The target is the cyanophage baseplate Pam3 plug gp18 domain-containing protein.

Target sequence: MIEVPLTAIPNQEVSVELAEQDCTIQVRQLGSHTFLSLWLDADLIAENAICMPGVAILQGYIPKFKGNFVLVDSSDPEKQQRSDYRELGSRFLLLYLTEAEVNEQSQFV

Starting nanobody, numbered sequentially along the chain: QVQLQESGGGLVQAGGSLRLSCAASGNVSSIFYTGWYRQAPGKEREFVAAIFSRGRIRYADSVKGRFTISRDNAKNTVYLQMNSLKPEDTAVYYCASNLGRYWGQGTQVTVSS

The two are predicted to dock like this:
């Protein structure tokens, strides 16, 4: 697992290389929910996928992208409370899981 | 495949100090996060402190300024230095790695008045 560092702000964009994939990740909070959009190079992979803490964010069949993401509550790992942008990057951590880790990490699937 | 073992718990008077240890074995290179959690009788488990593999540290507000988390990479061990202990700190203390994927068995800390 690799942490994608976030800032405690309601809207942000992070560019990061993950498993040799050049990713652009937008994270934004709309009301009480956090959403993720993902580009691989110029290709839109996911648009406004809901970030339910403890649940894999990318849903369905996505052959162009290897791996997945999860937003996790590090203070309450068993219950995974609703996220708030004020605690992004501290309590609530965005993790990248490699394709191998997705297959082995059943707790998030 | 990570095993965690806590040690250093015990009985101490209020205002005293203890140091807890969390020794990791197995695939220790996979650890990116180690956290301390505690559970008092009849209460839910609560976050205490954490250290990331890159050195970032986080404390619960209730322990900030009294507790210090640190790591010895040569021993694969995370420490929790607990100073100015209060009866409210009485609990079973657990270490967990990788956000609760691996848990230790716990160590009892009892603070008498």
């Amino acid at each position: 697992m690799i942490e994608v560092p976030l800032t405690a702000i309601p809207n942000q964009e992070v560019s990061v290389e993950l498993a040799e994939q050049d990713c652009t990740i937008q994270v934004r909070q709309l009301g009480s929910h956090t959403f993720l959009s993902l580009w691989l190079d110029a290709d839109l992979i996911a648009e406004n996928a809901i970030c339910m803490p403890g649940v894999a964010i990318l849903q369905g069949y996505i052959p162009k992208f290897k791996g997945n993401f999860v937003l996790v509550d590090s203070s309450d790992p068993e219950k995974q409370q609703r996220s708030d942008y004020r605690e992004l990057g501290s309590r609530f951590l965005l993790l990248y899981l490699t394709e191998a880790e997705v297959n082995e990490q059943s707790q998030f699937v | 495949q990570v095993q965690l073992q806590e040690s250093g718990g015990g009985l101490v008077q209020a205002g005293g100090s203890l140091r807890l240890s969390c020794a990791a074995s197995g695939n220790v290179s996979s650890i990116f996060y180690t956290g301390w959690y505690r559970q008092a009788p009849g209460k839910e488990r609560e976050f205490v402190a954490a250290i990331f593999s890159r050195g970032r540290i986080r404390y619960a507000d209730s322990v900030k300024g009294r507790f210090t988390i640190s790591r010895d990479n040569a021993k694969n061990t995370v420490y929790l230095q607990m100073n100015s202990l209060k009866p409210e700190d009485t609990a079973v203390y657990y270490c967990a790695s990788n956000l609760g994927r691996y848990w230790g068995q716990g160590t009892q800390v009892t603070v008498s008045s």

All structures and binding outcomes here are predictions, with no experimental measurements behind them.

## Design 1: Positions 58, 99 and 102

The binder receives asparagine in place of Arg58 and phenylalanine in place of both Leu99 and Tyr102. Arg58 hydrogen-bonds to target Ser74 and Ser75, Leu99 rests against target Val72, Ser74, Leu93 and Leu95, and Tyr102 has no lasting partner.

Incorporating these substitutions is predicted to reduce affinity. No reliable binding geometry emerges, and the design alone cannot show which change is responsible.

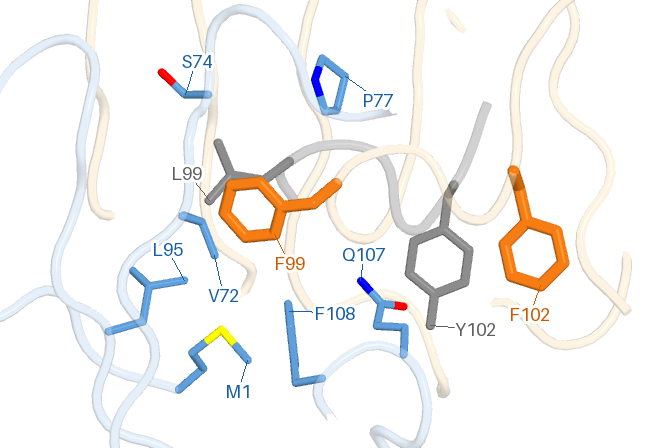
Phenylalanine in place of Leu99 and Tyr102, with old side chains gray, new ones orange, and target residues, including Val72, Leu95 and Phe108, blue. The close-ups each come from a single predicted structure, whose polar contacts are dashed; a bond that most other predictions lack is treated as absent in the text.

## Design 2: Position 102

The starting nanobody remains the template, the best design so far. It now takes only phenylalanine in place of Tyr102, which makes no consistent target contact.

Following this substitution, the binder is expected to bind about as tightly as the template. Phe102 is equally unengaged, although binder Tyr37 gains contact with target Ser75. The lost hydroxyl appears dispensable, and the template stays unchanged.

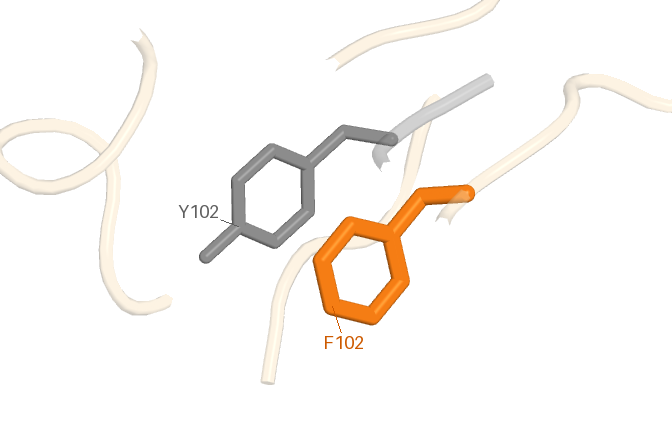
Phenylalanine in place of Tyr102, with no target residue near enough to draw.

## Design 3: Positions 54, 99, 101 and 102

This design has aspartate in place of Arg54, glycine in place of Arg101, and phenylalanine in place of Leu99 and Tyr102. Leu99 lies on the target's hydrophobic strand residues, Arg101 hydrogen-bonds to target Gln105, and the other two lack stable contacts.

In summary, the prediction is an improvement, and all four substitutions enter the template. Phe99 keeps target Val72, Ser74 and Leu95 and exchanges Leu93 for Phe108. Gly101 only grazes target Gln107, but binder Asn98 gains hydrogen bonds to target Gln105 and Gln107, while binder Tyr37 loses its bond to the target's Ser74 backbone. The ring may fill the hydrophobic patch better, and glycine may let CDR3 settle closer.

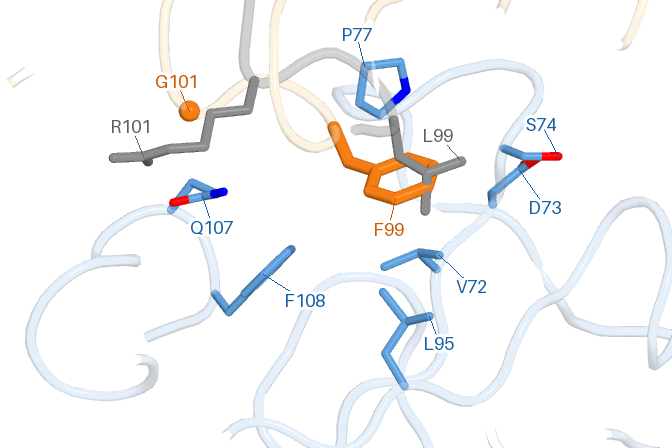
Phenylalanine in place of Leu99 and glycine in place of Arg101, with target Val72, Leu95, Gln107 and Phe108.

## Design 4: Position 99

The sole substitution is leucine in place of Phe99, whose ring touches target Val72, Ser74, Leu95 and Phe108.

Predicted affinity for this variant falls sharply, and no dependable complex is modelled. Since leucine is also hydrophobic, this template probably relies on the ring's size and flat shape. Phe99 does not suffice in design 1, however, so its value seems to depend on the other residues present.

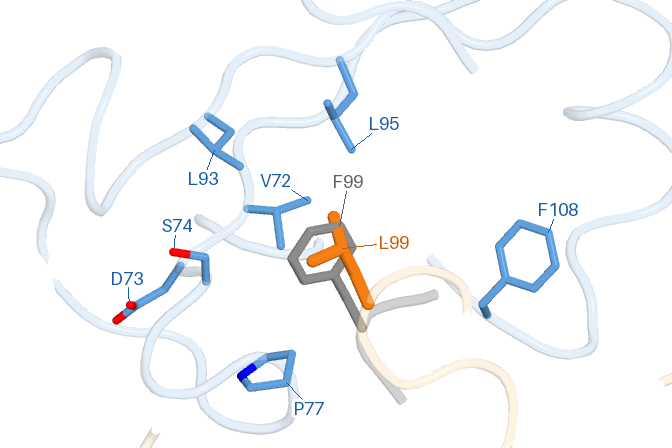
Leucine in place of Phe99, with target Val72, Leu93, Leu95 and Phe108.

## Design 5: Positions 33, 54, 100 and 101

The binder takes glutamate in place of Tyr33, tyrosine in place of Gly100, and arginine in place of Asp54 and Gly101. Tyr33 lies against target Ser74 and hydrogen-bonds to its backbone. Asp54 has no regular partner; both glycines brush target Gln107, and Gly100 also Pro77.

Carrying these substitutions, the binder is predicted to be far weaker than the template. Its placement is uncertain. Large side chains at the glycine positions might crowd CDR3, but no change is isolated.

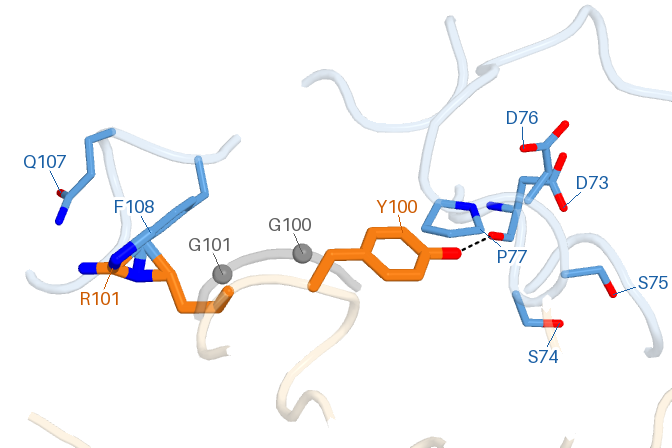
Tyrosine in place of Gly100 and arginine in place of Gly101, with target Pro77, Gln107 and Phe108.

## Design 6: Positions 33, 100 and 101

Arginine stands in place of Tyr33, Gly100 and Gly101. The tyrosine bonds to target Ser74, while the glycines lightly touch target Gln107.

Incorporating the three arginines is expected to reduce affinity greatly. No trustworthy arrangement results; added bulk, positive charge and lost loop flexibility are all possible causes.

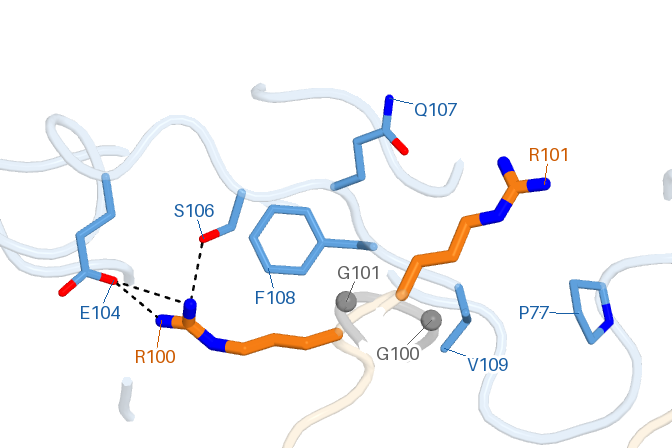
Arginine in place of Gly100 and Gly101, with target Pro77, Glu104, Gln107 and Phe108.

## Design 7: Positions 52, 58 and 100

This design puts glutamine in place of Phe52, asparagine in place of Arg58 and leucine in place of Gly100. On the target, Phe52 covers Leu93, Arg58 hydrogen-bonds to Ser74, and Gly100 skims Pro77 and Gln107.

Following these substitutions, the binder is predicted to bind much less tightly, and its contacts cannot be assigned. A polar amide probably suits target Leu93 poorly, and asparagine may lack arginine's reach, consistent with design 1.

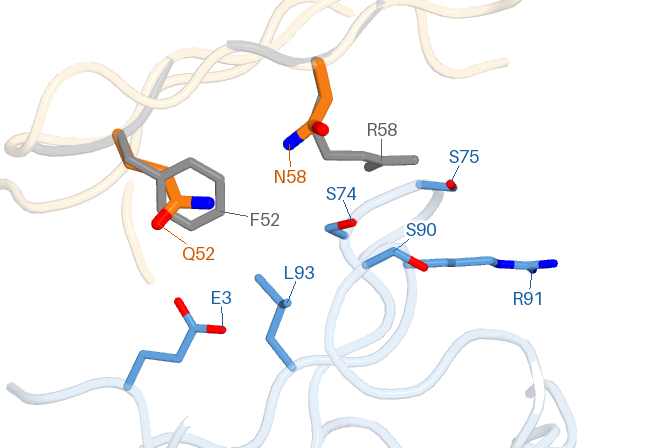
Asparagine in place of Arg58 and glutamine in place of Phe52, overlaid on the template's pose, with target Ser74, Ser75 and Leu93.

## Design 8: Positions 27, 98 and 99

The substitutions are histidine in place of Asn27, serine in place of Asn98 and leucine in place of Phe99. Asn27 grazes target Glu104, Asn98 bonds to target Gln105 and Gln107, and Phe99 occupies the hydrophobic patch.

The computed result, in summary, is a large setback, with no well-defined complex. Leu99 alone could account for it, as design 4 shows, so little is learned about the other changes.

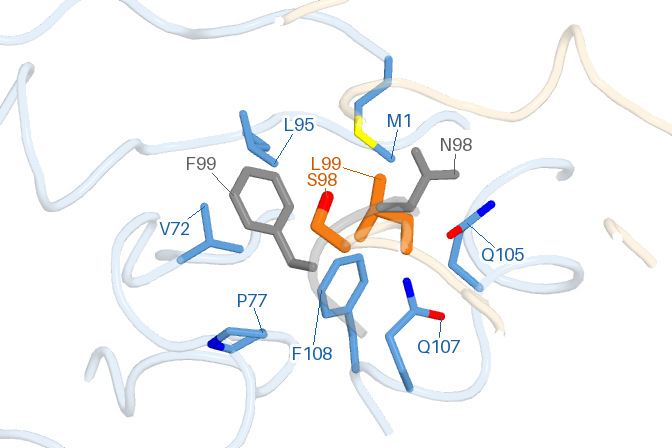
Leucine in place of Phe99 and serine in place of Asn98, overlaid on the template's pose, with target Val72, Gln105 and Gln107.

## Design 9: Positions 32, 56, 99 and 101

The binder has threonine in place of Phe32, asparagine in place of Arg56, tyrosine in place of Phe99 and histidine in place of Gly101. Phe32 touches target Met1 and shares target Leu95 with Phe99. Arg56 forms a salt bridge with target Glu3, and Gly101 brushes target Gln107.

Predicted affinity for this variant drops steeply, and its orientation is unresolved. Losing nonpolar surface and a charge pair together is a plausible cause.

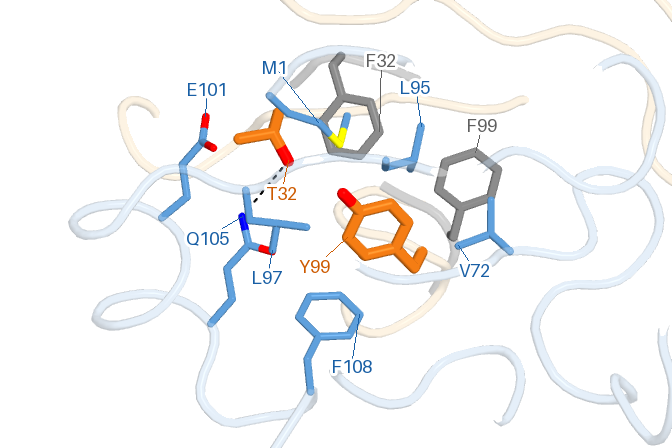
Tyrosine in place of Phe99 and threonine in place of Phe32, with target Met1, Val72, Leu95 and Phe108.

## Design 10: Position 32

The only change is valine in place of Phe32, which spans target Met1 and Leu95.

Carrying valine, the binder is expected to be weaker than the template. Val32 retains Met1 but loses Leu95, suggesting that it is too short to bridge both target side chains.

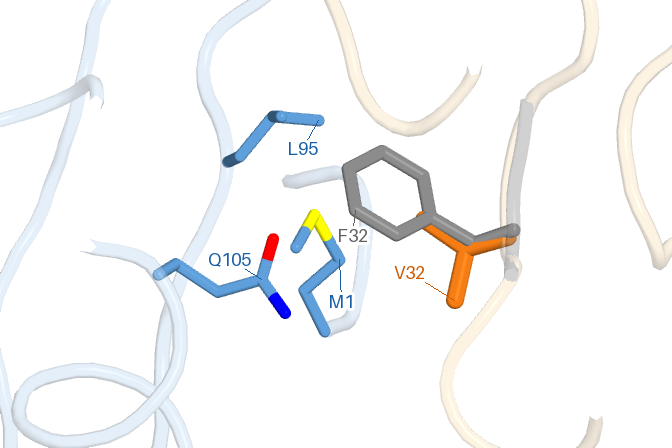
Valine in place of Phe32, with target Met1, Leu95 and Gln105.

## Design 11: Positions 33, 54 and 99

This design combines glutamate in place of Tyr33, asparagine in place of Asp54 and leucine in place of Phe99. Tyr33 bonds to target Ser74, Asp54 is unengaged, and Phe99 sits among target Val72, Leu95 and Phe108.

Incorporating them is predicted to cut affinity severely. The binder finds no reliable position, and removal of the Phe99 ring is again a sufficient explanation.

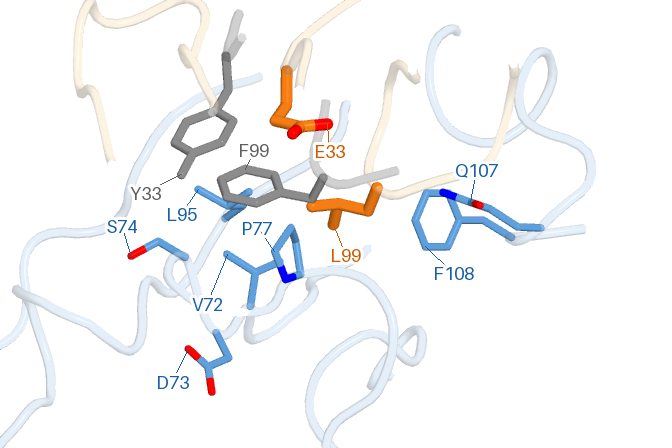
Leucine in place of Phe99 and glutamate in place of Tyr33, with target Val72, Ser74, Leu95 and Phe108.

## Design 12: Positions 30, 33 and 99

The binder receives histidine in place of Ser30, serine in place of Tyr33 and valine in place of Phe99. Ser30 skims target Glu104 and Gln105, while both aromatic residues meet target Ser74 and Phe99 covers the hydrophobic patch.

Following these changes, modelled binding is much less tight, with no settled geometry. Valine, smaller still than leucine, probably leaves the patch underfilled, although the other changes may contribute.

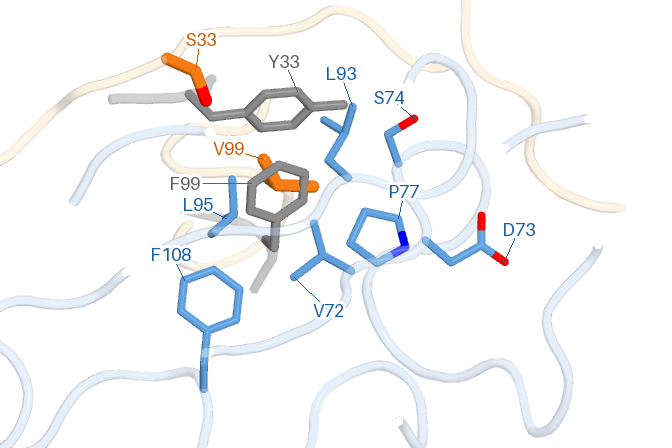
Valine in place of Phe99 and serine in place of Tyr33, with target Val72, Ser74, Leu93 and Leu95.

## Design 13: Positions 32, 52, 58 and 99

Here methionine stands in place of Phe32, leucine in place of Phe52, histidine in place of Arg58 and tyrosine in place of Phe99. The three rings collectively cover target Met1, Val72, Leu93, Leu95 and Phe108, and Arg58 bonds to target Ser74.

In summary, a major setback is predicted. Without a dependable complex the cause is unclear, but broadly similar side chains apparently cannot replace this set together.

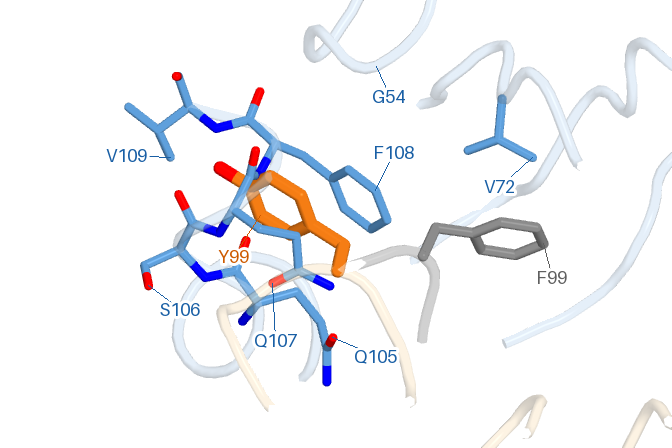
Tyrosine in place of Phe99, overlaid on the template's pose, with target Val72, Gln105 and Phe108.

## Design 14: Position 33

The single substitution is arginine in place of Tyr33, which leans on target Ser74 and bonds to its backbone.

Predicted affinity for this variant goes far down. No new contacts can be established to explain it, though a long, positively charged side chain may be poorly accommodated here.

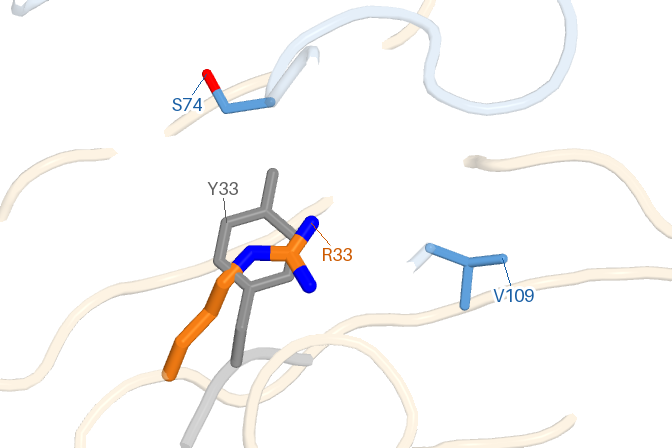
Arginine in place of Tyr33, with target Ser74 and Val109.

## Design 15: Positions 32, 56 and 99

The design has leucine in place of Phe32 and Phe99, and asparagine in place of Arg56. Both rings contact target Leu95, and Arg56 pairs with target Glu3.

Carrying these substitutions, the binder is computed to be much weaker than the template, with no clear docking position. Leu99 could explain this alone, masking any cost of the others.

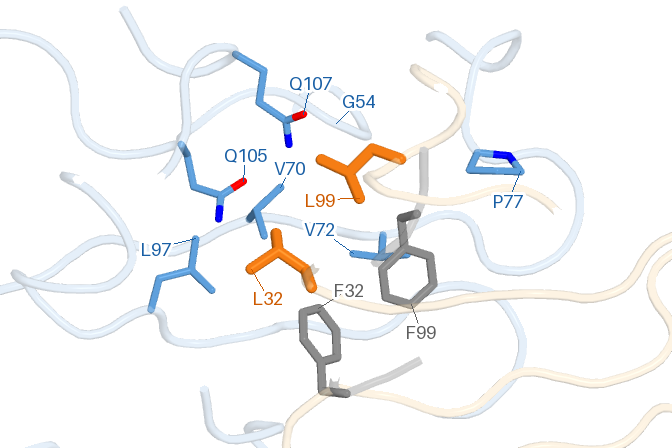
Leucine in place of Phe99 and Phe32, with target Val70, Val72, Pro77 and Leu97.

## Design 16: Positions 28, 31 and 33

CDR1 takes threonine in place of Val28 and leucine in place of Ile31 and Tyr33. Only Tyr33 consistently touches the target, at Ser74.

Incorporating these substitutions is predicted to boost affinity, and all three join the template. None of the new residues holds a lasting contact. Elsewhere, the binder's Gln1 backbone bonds to target Glu104, and its Phe32 and Tyr37 reach target Glu3 and Glu78, respectively. Binder Glu44, Asn98 and Trp103 lose their respective interactions with target Lys79, Gln105 and Glu78.

The binder may sit slightly differently, but these exchanges do not clearly explain the gain. Tyr33's hydrogen bond seems dispensable, which points to arginine itself as the problem in design 14.

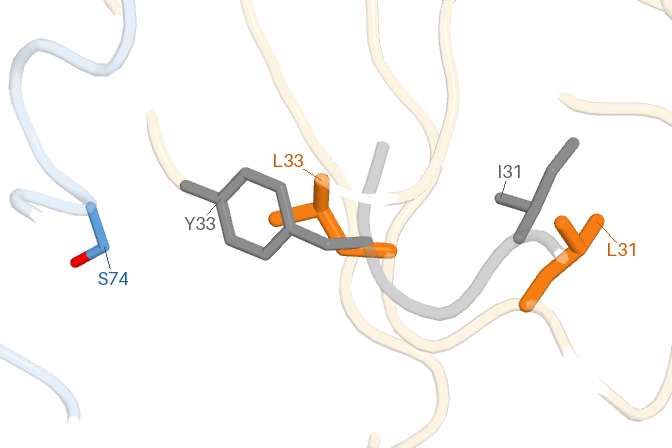
Leucine in place of Tyr33 and Ile31, with target Ser74.

## Design 17: Position 33

The template receives glutamate in place of Leu33, which has no stable target partner.

Following this substitution, the binder is expected to bind more tightly, and glutamate is kept. Glu33 also lacks a lasting contact, while binder Phe47 gains target Asp76 and binder Phe99 gains target Met1. The benefit may therefore be indirect. The losses in designs 5 and 11, which also contain Glu33, probably reflect their other substitutions or the earlier template.

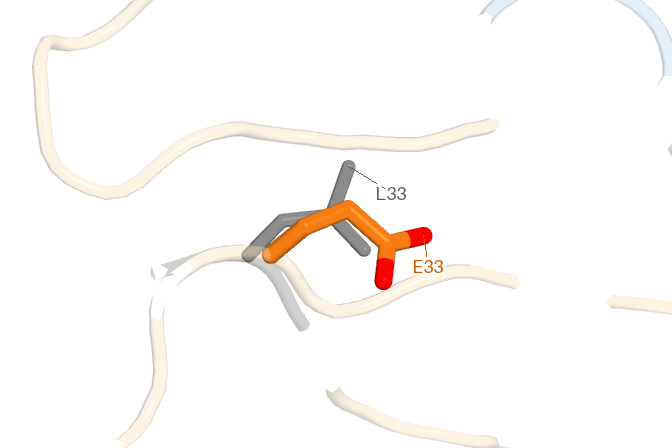
Glutamate in place of Leu33, with no target residue near enough to draw.

## What the target wants

Design 17 is the best overall, with a confidently modelled interface and predicted binding far better than the starting nanobody's. It carries Thr28, Leu31, Glu33, Asp54, Phe99, Gly101 and Phe102.

Final sequence: QVQLQESGGGLVQAGGSLRLSCAASGNTSSLFETGWYRQAPGKEREFVAAIFSDGRIRYADSVKGRFTISRDNAKNTVYLQMNSLKPEDTAVYYCASNFGGFWGQGTQVTVSS

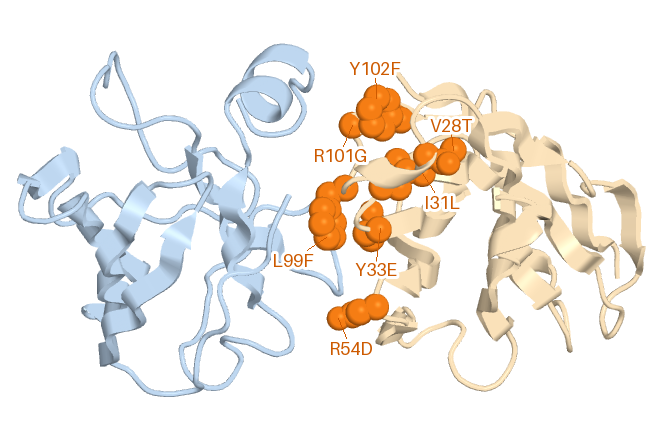
The whole final complex, with the target pale blue, the binder pale orange, and side chains that differ from the start as orange spheres.

The predictions favor aromatic rings over the target's hydrophobic surface. Binder Phe99 contacts target Met1, Val72, Pro77, Leu95 and Phe108, and binder Phe32 spans target Met1, Glu3 and Leu95. Single substitutions support phenylalanine at both positions. Binder Phe52 covers target Ser74 and Leu93, while framework Tyr37, Phe47 and Trp103 line the target loop from Ser75 to Glu78.

Around these rings, the favored design has polar partners: binder Arg56 and Arg45 form salt bridges with target Glu3 and Glu78, binder Arg58 bonds to target Ser74 and Ser90, and the binder's Asn98 backbone bonds to target Gln107. None is tested alone. Nor is binder Asp54, which lies near the like charge of target Glu3 and is not necessarily an asset.

At binder position 33, the predictions favor glutamate over leucine and strongly disfavor arginine. They argue tentatively against bulky replacements for Gly100 and Gly101, and more directly against smaller aliphatic side chains in place of Phe32 or, especially, Phe99.